# Mutating a minibinder against an AAA family ATPase

The target is an AAA family ATPase from an unclassified member of the Caldilineaceae, and the sequence used here may be a single domain of it.

Target sequence: MQHPLIKVVGVSAAGKSTLVATLEQLGMRARCTGQEHSYVKDMWRRLHPPDILIYLHADLGTQLSRRPWGRYTEAGHREELARLAHALAHADLVIETSPMTKQEVVQTVRRFLDDRHTSNIRCASQG

Starting binder, 86 residues: GKIFELLLENLNEVFSEDFLMKLKNRFEPDEYEPFVDEDGKPVLLMEYKDPDSVSFDDVEDFLKKNLKGKFILDMASEGYYLVRIQ

The target's site centres on the loops and helical segments from His37 to His48, joined by Arg31 on a strand and His86 on a helix. It mixes hydrophobic residues (Val40, Met43, Leu47) with charged ones (Lys41, Asp42, Arg45, Arg46). The binder faces it with four strands and their loops.

All structures and binding effects described here are inferred by computation, not observed in experiments. Each mutant is made from the best design so far, called the incumbent, and compared with it. Mutations are always in the binder.

## Phe35→Tyr

Phe35, on the binder's first strand, rests against the target's Val40 and Arg46. Here Phe35→Tyr lowers predicted binding. The mutant cannot be placed reliably on the target, so we can only suspect that the added hydroxyl is hard to accommodate.

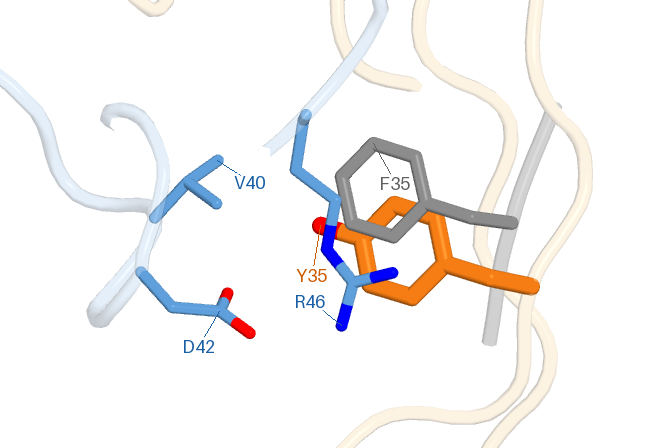
Phe35→Tyr, with the old side chain in gray, the new one in orange, and target residues Val40, Asp42 and Arg46 in blue. Throughout, dashed lines are the polar contacts of just the one model drawn; the text counts only contacts that most of the models share.

## Glu31→Trp

Glu31, on the same strand, lies against the target's His48. For Glu31→Trp, computed binding to the target is lower. No dependable arrangement of the complex emerges, which leaves it open whether the bulky ring or the lost charge is responsible.

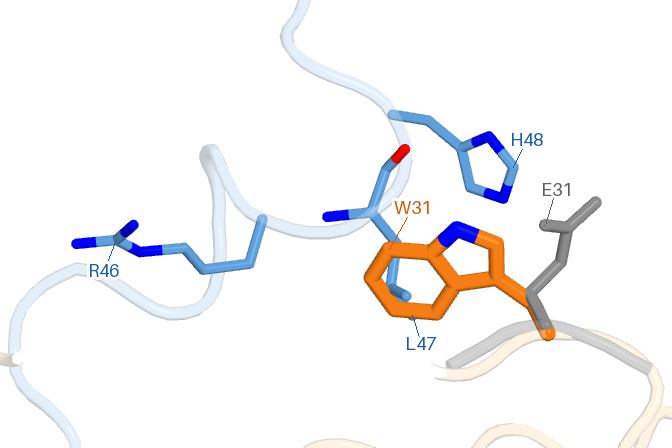
Glu31→Trp laid onto the incumbent's pose, with target residues Arg46, Leu47 and His48.

## Glu38→Ile

Glu38, in a binder loop, hydrogen-bonds to the target's His86 and sits near its Asp42, which is also negative. Of the two, the incumbent and the Glu38→Ile mutant, the better predicted binder is the mutant, by far.

Ile38 nestles against the target's Lys41, Asp42 and His86. It probably both relieves charge repulsion and improves packing, since even charged residues offer carbon atoms to lean on. This mutant becomes the incumbent.

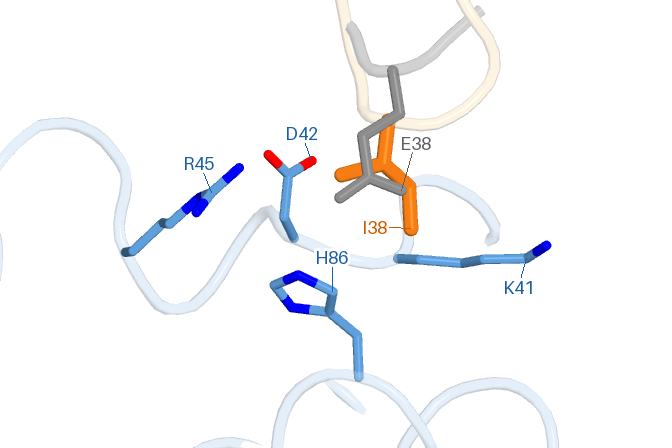
Glu38→Ile with target residues Lys41, Asp42, Arg45 and His86.

## Leu82→Lys

Leu82, on the binder's fourth strand, contacts the target's Val40 and Met43. Introduce Leu82→Lys and what you get is a steep decline in predicted binding.

Lys82 only grazes the target from His37 to Val40 and at Met43. The binder's Asp74 gains contact with target Tyr39, but its Glu33 and Leu45 lose their packing with target Leu47 and Met43, respectively. A charge on this hydrophobic patch likely gives up water without finding a partner.

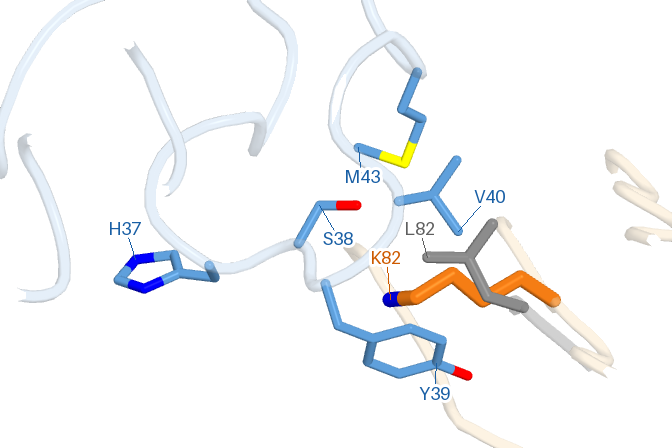
Leu82→Lys with target residues His37, Ser38, Tyr39, Val40 and Met43.

## Leu82→Ile

The same leucine, beside the target's Val40 and Met43, now becomes its isomer. For the Leu82→Ile mutant, the modelled interface binds about the same. Ile82 keeps only Met43, while the binder's Arg84 picks up Val40, perhaps compensating. The incumbent retains Leu82.

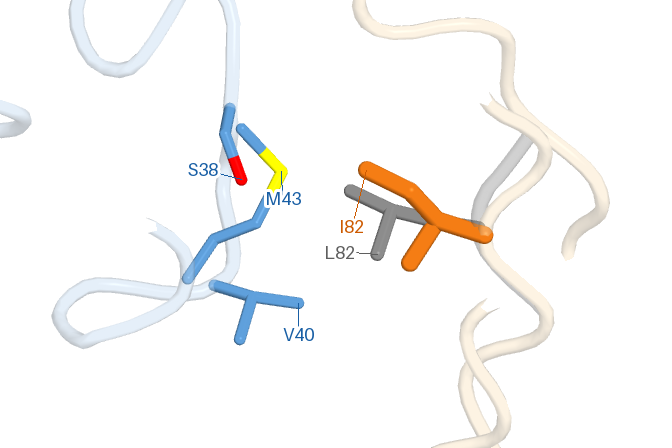
Leu82→Ile with target residues Ser38, Val40 and Met43.

## Glu47→Asp

Glu47, on the binder's second strand, forms a salt bridge with the target's Arg31 and a hydrogen bond with its His48. It is the Glu47→Asp mutant that is assessed here, and its predicted binding is weaker than the incumbent's.

Asp47 merely brushes target Arg31 and Leu47. The binder's Glu31 takes over the hydrogen bond to His48, and its Leu45 loses target Met43. Aspartate keeps the charge but, being one carbon shorter, apparently lacks the reach.

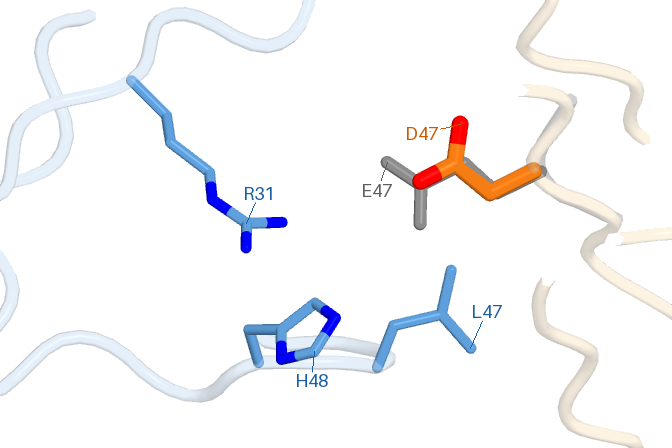
Glu47→Asp with target residues Arg31, Leu47 and His48.

## Ile38→Asn

The binder's Ile38 touches the target's Lys41, Asp42 and His86. Here Ile38→Asn sharply lowers computed binding. Asn38 holds only Lys41, and the binder's Glu33 and Leu82 lose their packing with target Leu47 and Met43. Asparagine is neutral, so avoiding a negative charge seems insufficient without isoleucine's nonpolar surface.

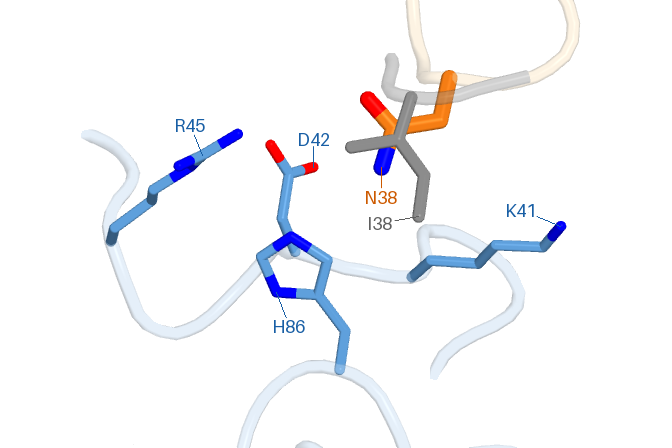
Ile38→Asn with target residues Lys41, Asp42, Arg45 and His86.

## Glu33→Asp

Glu33, on the binder's first strand, lies along the target's Arg46 and Leu47, making a salt bridge to the former and a hydrogen bond to the latter's backbone. For Glu33→Asp, expected binding is much lower.

Asp33 still touches Leu47 but makes neither polar link, and a new contact between binder Asp74 and target Tyr39 does not make up the difference. The shorter chain probably leaves the carboxylate too far from its partners.

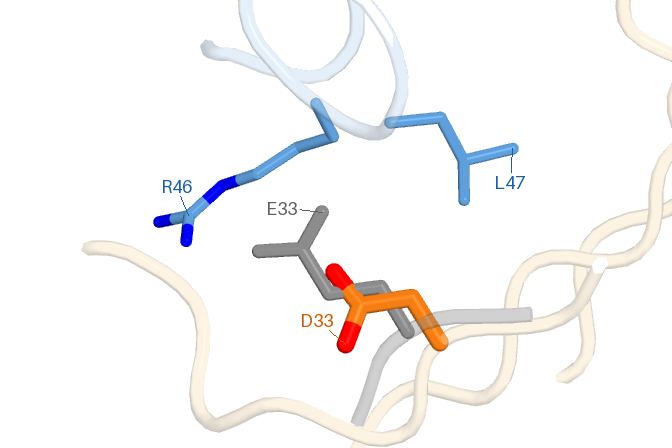
Glu33→Asp with target residues Arg46 and Leu47.

## Glu47→Phe

An aromatic ring replaces the glutamate that links to the target's Arg31 and His48. Between the incumbent and the Glu47→Phe mutant, the better predicted binder is the incumbent.

Phe47 only skims target Leu47 and His48, and the binder's Glu31 again hydrogen-bonds to that histidine. Together with the aspartate result, this suggests that the position needs both charge and length.

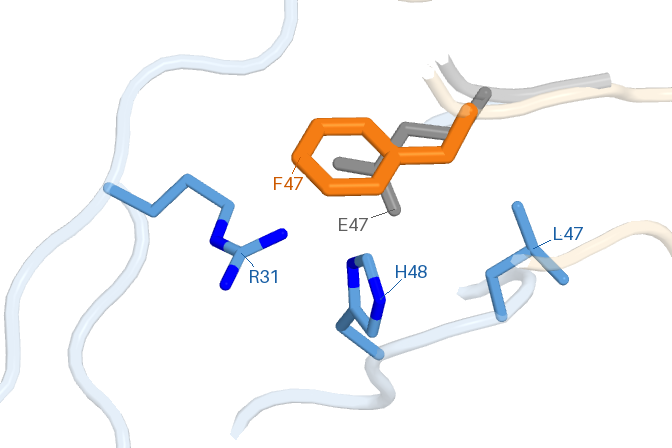
Glu47→Phe with target residues Arg31, Leu47 and His48.

## Leu45→Arg

Leu45, on the binder's second strand, sits against the target's Met43, Arg46 and Leu47. Introduce Leu45→Arg and you get a large drop in modelled binding. The binder adopts a different pose, in which Arg45 has no consistent contact with the target. A long, positive side chain plausibly suits neither the hydrophobic surface nor the target's nearby Arg46.

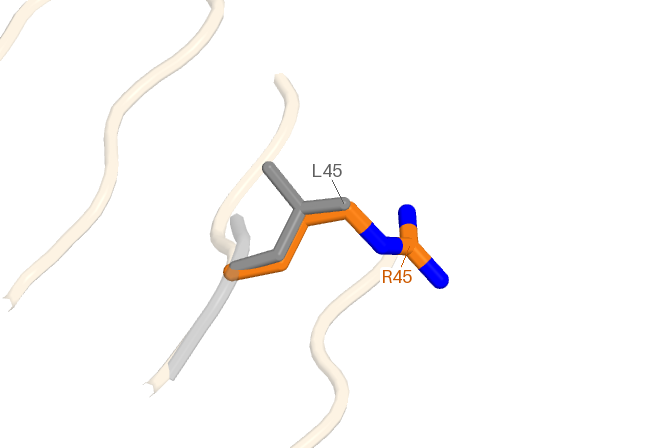
Leu45→Arg, with the old binder laid onto the new pose and no target residue near enough to draw.

## Glu33→Lys

This mutation reverses the charge of the glutamate that engages the target's Arg46 and Leu47. For the Glu33→Lys mutant, the interface is predicted to bind far worse.

Lys33 makes just a hydrogen bond to the backbone of Arg46. The binder's Glu47 and Ile72 gain contacts with target Leu47 and Tyr39, while its Ile38 loses target His86. Both replacements of Glu33 forfeit the salt bridge, a likely common cause.

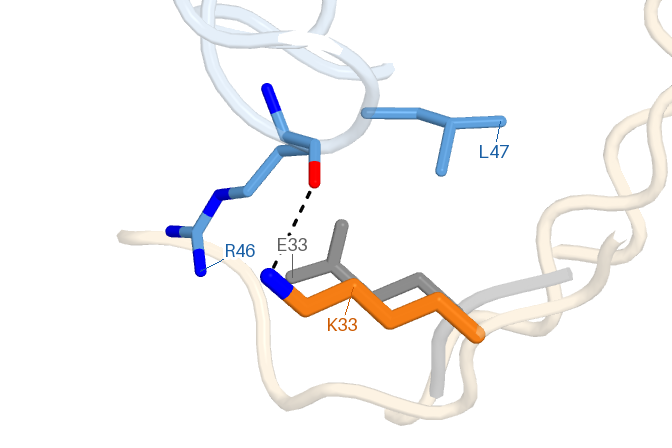
Glu33→Lys with target residues Arg46 and Leu47.

## Val43→Ile

The binder's Val43, on its second strand, meets the target's Val40. The mutant assessed here is Val43→Ile, and its computed binding is much weaker than the incumbent's.

Ile43 still meets Val40, but the binder's Ala76 and Leu82 both lose target Met43, and packing against target Leu47 passes from binder Glu33 to Glu47. One extra carbon may be enough to wedge a close-fitting interface apart.

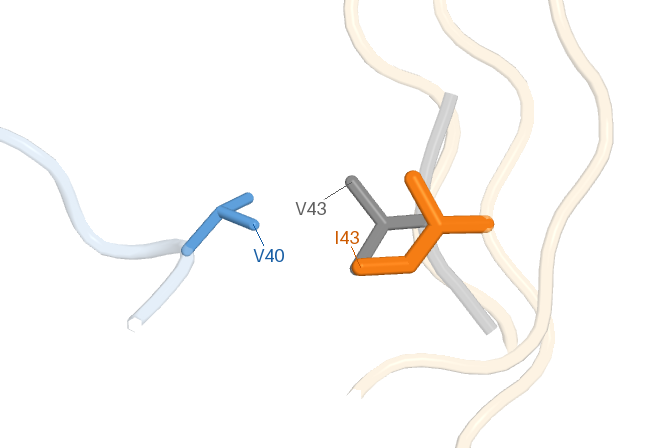
Val43→Ile with target residue Val40.

## Ala76→Pro

Ala76, in a binder loop, touches the target's Ser38 and Met43. Here Ala76→Pro raises predicted binding. Pro76 keeps both contacts and adds the target's His37. Its ring offers more surface and may also stiffen the loop in a useful shape. The new incumbent carries Glu38→Ile + Ala76→Pro.

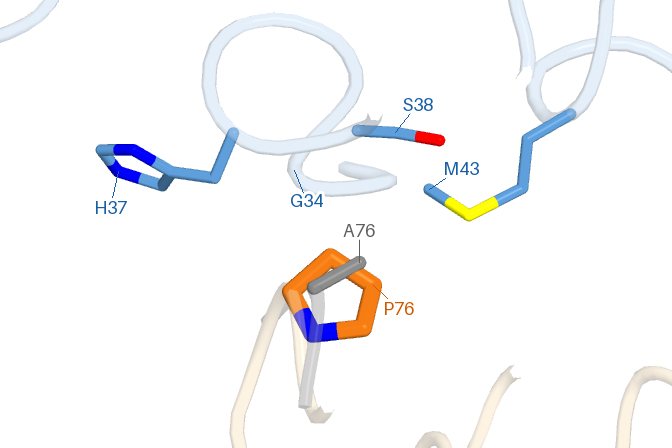
Ala76→Pro with target residues Gly34, His37, Ser38 and Met43.

## Leu45→Pro

In this incumbent, Leu45 contacts the target's Met43 and Leu47. For Leu45→Pro, modelled binding is far lower.

Pro45 retains only Leu47. The binder's Glu33 loses its packing and salt bridge with target Arg46 and its hydrogen bond to the Leu47 backbone, although binder Asp39 and Tyr80 gain contacts with target Lys41 and Met43. Proline lacks the backbone NH used in strand pairing, so it may distort the sheet.

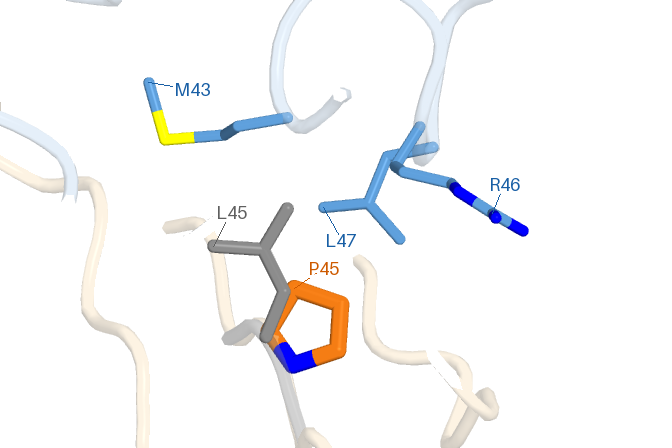
Leu45→Pro with target residues Met43, Arg46 and Leu47.

## Asn10→Leu

Asn10, in the binder's first helix, has no lasting contact with the target. Of the incumbent and the Asn10→Leu mutant, neither is predicted to bind appreciably better. Leu10 also stays clear of the target, which presumably explains the tie. The incumbent keeps Asn10.

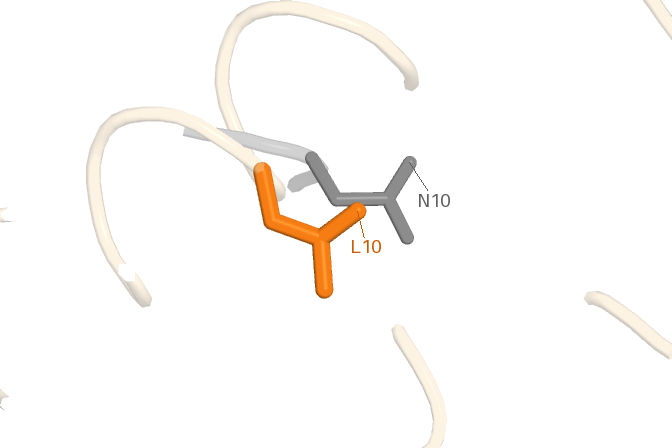
Asn10→Leu, with no target residue near enough to draw.

## Leu45→Thr

A smaller, polar residue replaces the leucine resting on the target's Met43 and Leu47. Introduce Leu45→Thr and the result is a large decline in expected binding. The mutant's placement is too uncertain to read contacts from, but the three substitutions here suggest a need for hydrophobic bulk on a regular strand.

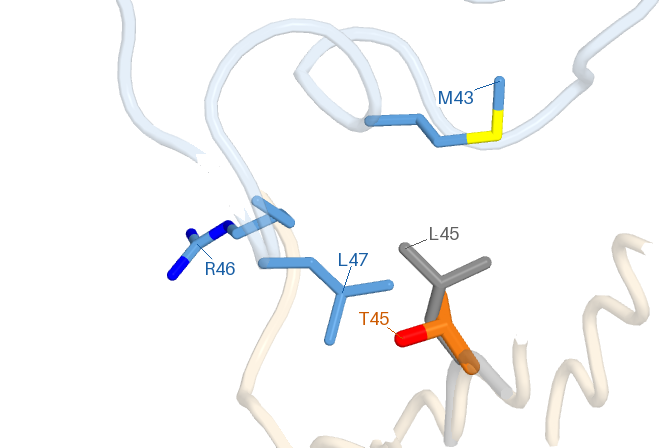
Leu45→Thr laid onto the incumbent's pose, with target residues Met43, Arg46 and Leu47.

## Ile38→Trp

The binder's Ile38, against the target's Lys41, Asp42 and His86, gives way to the largest side chain. For the Ile38→Trp mutant, the computed interface binds far worse. There is no trustworthy pose to explain why, though the ring may simply be too big.

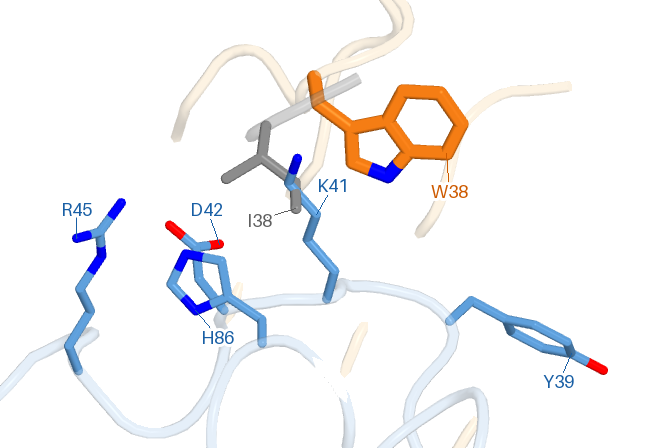
Ile38→Trp with target residues Tyr39, Lys41, Asp42, Arg45 and His86.

## Phe35→Met

A flexible chain replaces the ring that touches the target's Val40 and Arg46. It is Phe35→Met that is assessed here, and its predicted binding is much weaker than the incumbent's. Its position on the target is unresolved. Since tyrosine also falls short, a flat, wholly nonpolar ring may be what fits.

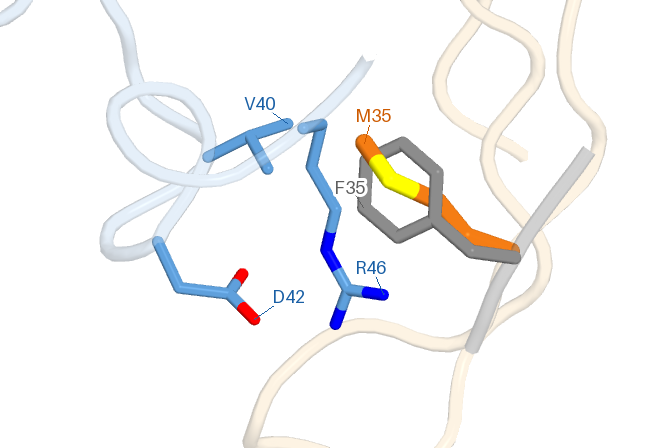
Phe35→Met laid onto the incumbent's pose, with target residues Val40, Asp42 and Arg46.

## Ile38→Glu

The isoleucine touching the target's Lys41, Asp42 and His86 reverts to glutamate, now with Pro76 in the binder. Here Ile38→Glu greatly lowers predicted binding. Glu38 touches target His86 and forms a salt bridge with target Arg45, but it again sits near Asp42. Repulsion and lost packing appear to outweigh the bridge.

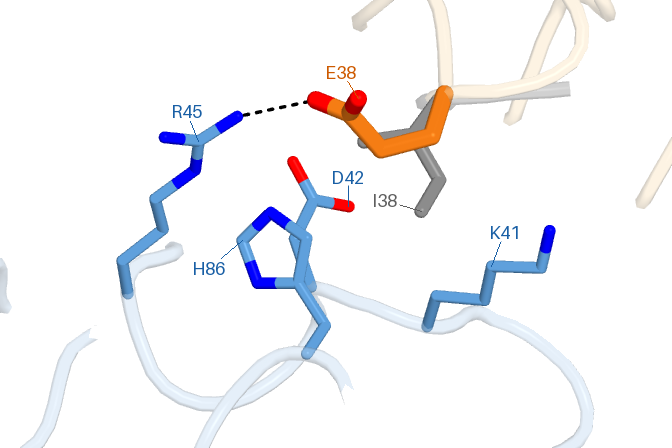
Ile38→Glu with target residues Lys41, Asp42, Arg45 and His86.

## The final design

The best design overall is Glu38→Ile + Ala76→Pro. It is predicted to bind far better than the starting binder, and its interface is modelled with confidence.

Final sequence: GKIFELLLENLNEVFSEDFLMKLKNRFEPDEYEPFVDIDGKPVLLMEYKDPDSVSFDDVEDFLKKNLKGKFILDMPSEGYYLVRIQ

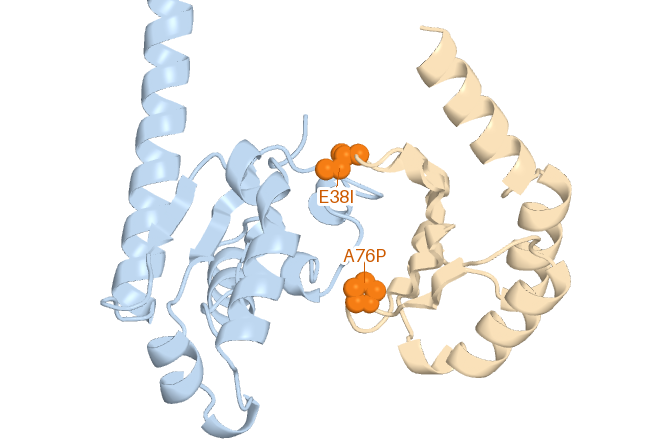
The final complex, with the target in pale blue, the binder in pale orange, and the side chains from Glu38→Ile + Ala76→Pro as orange spheres.

## What this target wants from a binder

The predictions favor a closely fitted hydrophobic face over the target's Val40, Met43 and Leu47. On the binder, that means phenylalanine at 35, valine at 43, leucine at 45, and leucine or isoleucine at 82. Beside that face, they favor glutamates at binder positions 33 and 47, long enough to reach the target's Arg46 and Arg31. In the binder's loops, they favor a medium-sized nonpolar residue, isoleucine, at 38, and proline at 76 against the target's His37, Ser38 and Met43.

The same predictions argue against positive charges on the hydrophobic face, an acid next to the target's Asp42, and shortening or replacing either salt-bridging glutamate. On the binder they also disfavor tryptophan at 31 or 38, small polar residues at 38 or 45, proline at 45, methionine at 35, and even small additions of bulk at 35 or 43.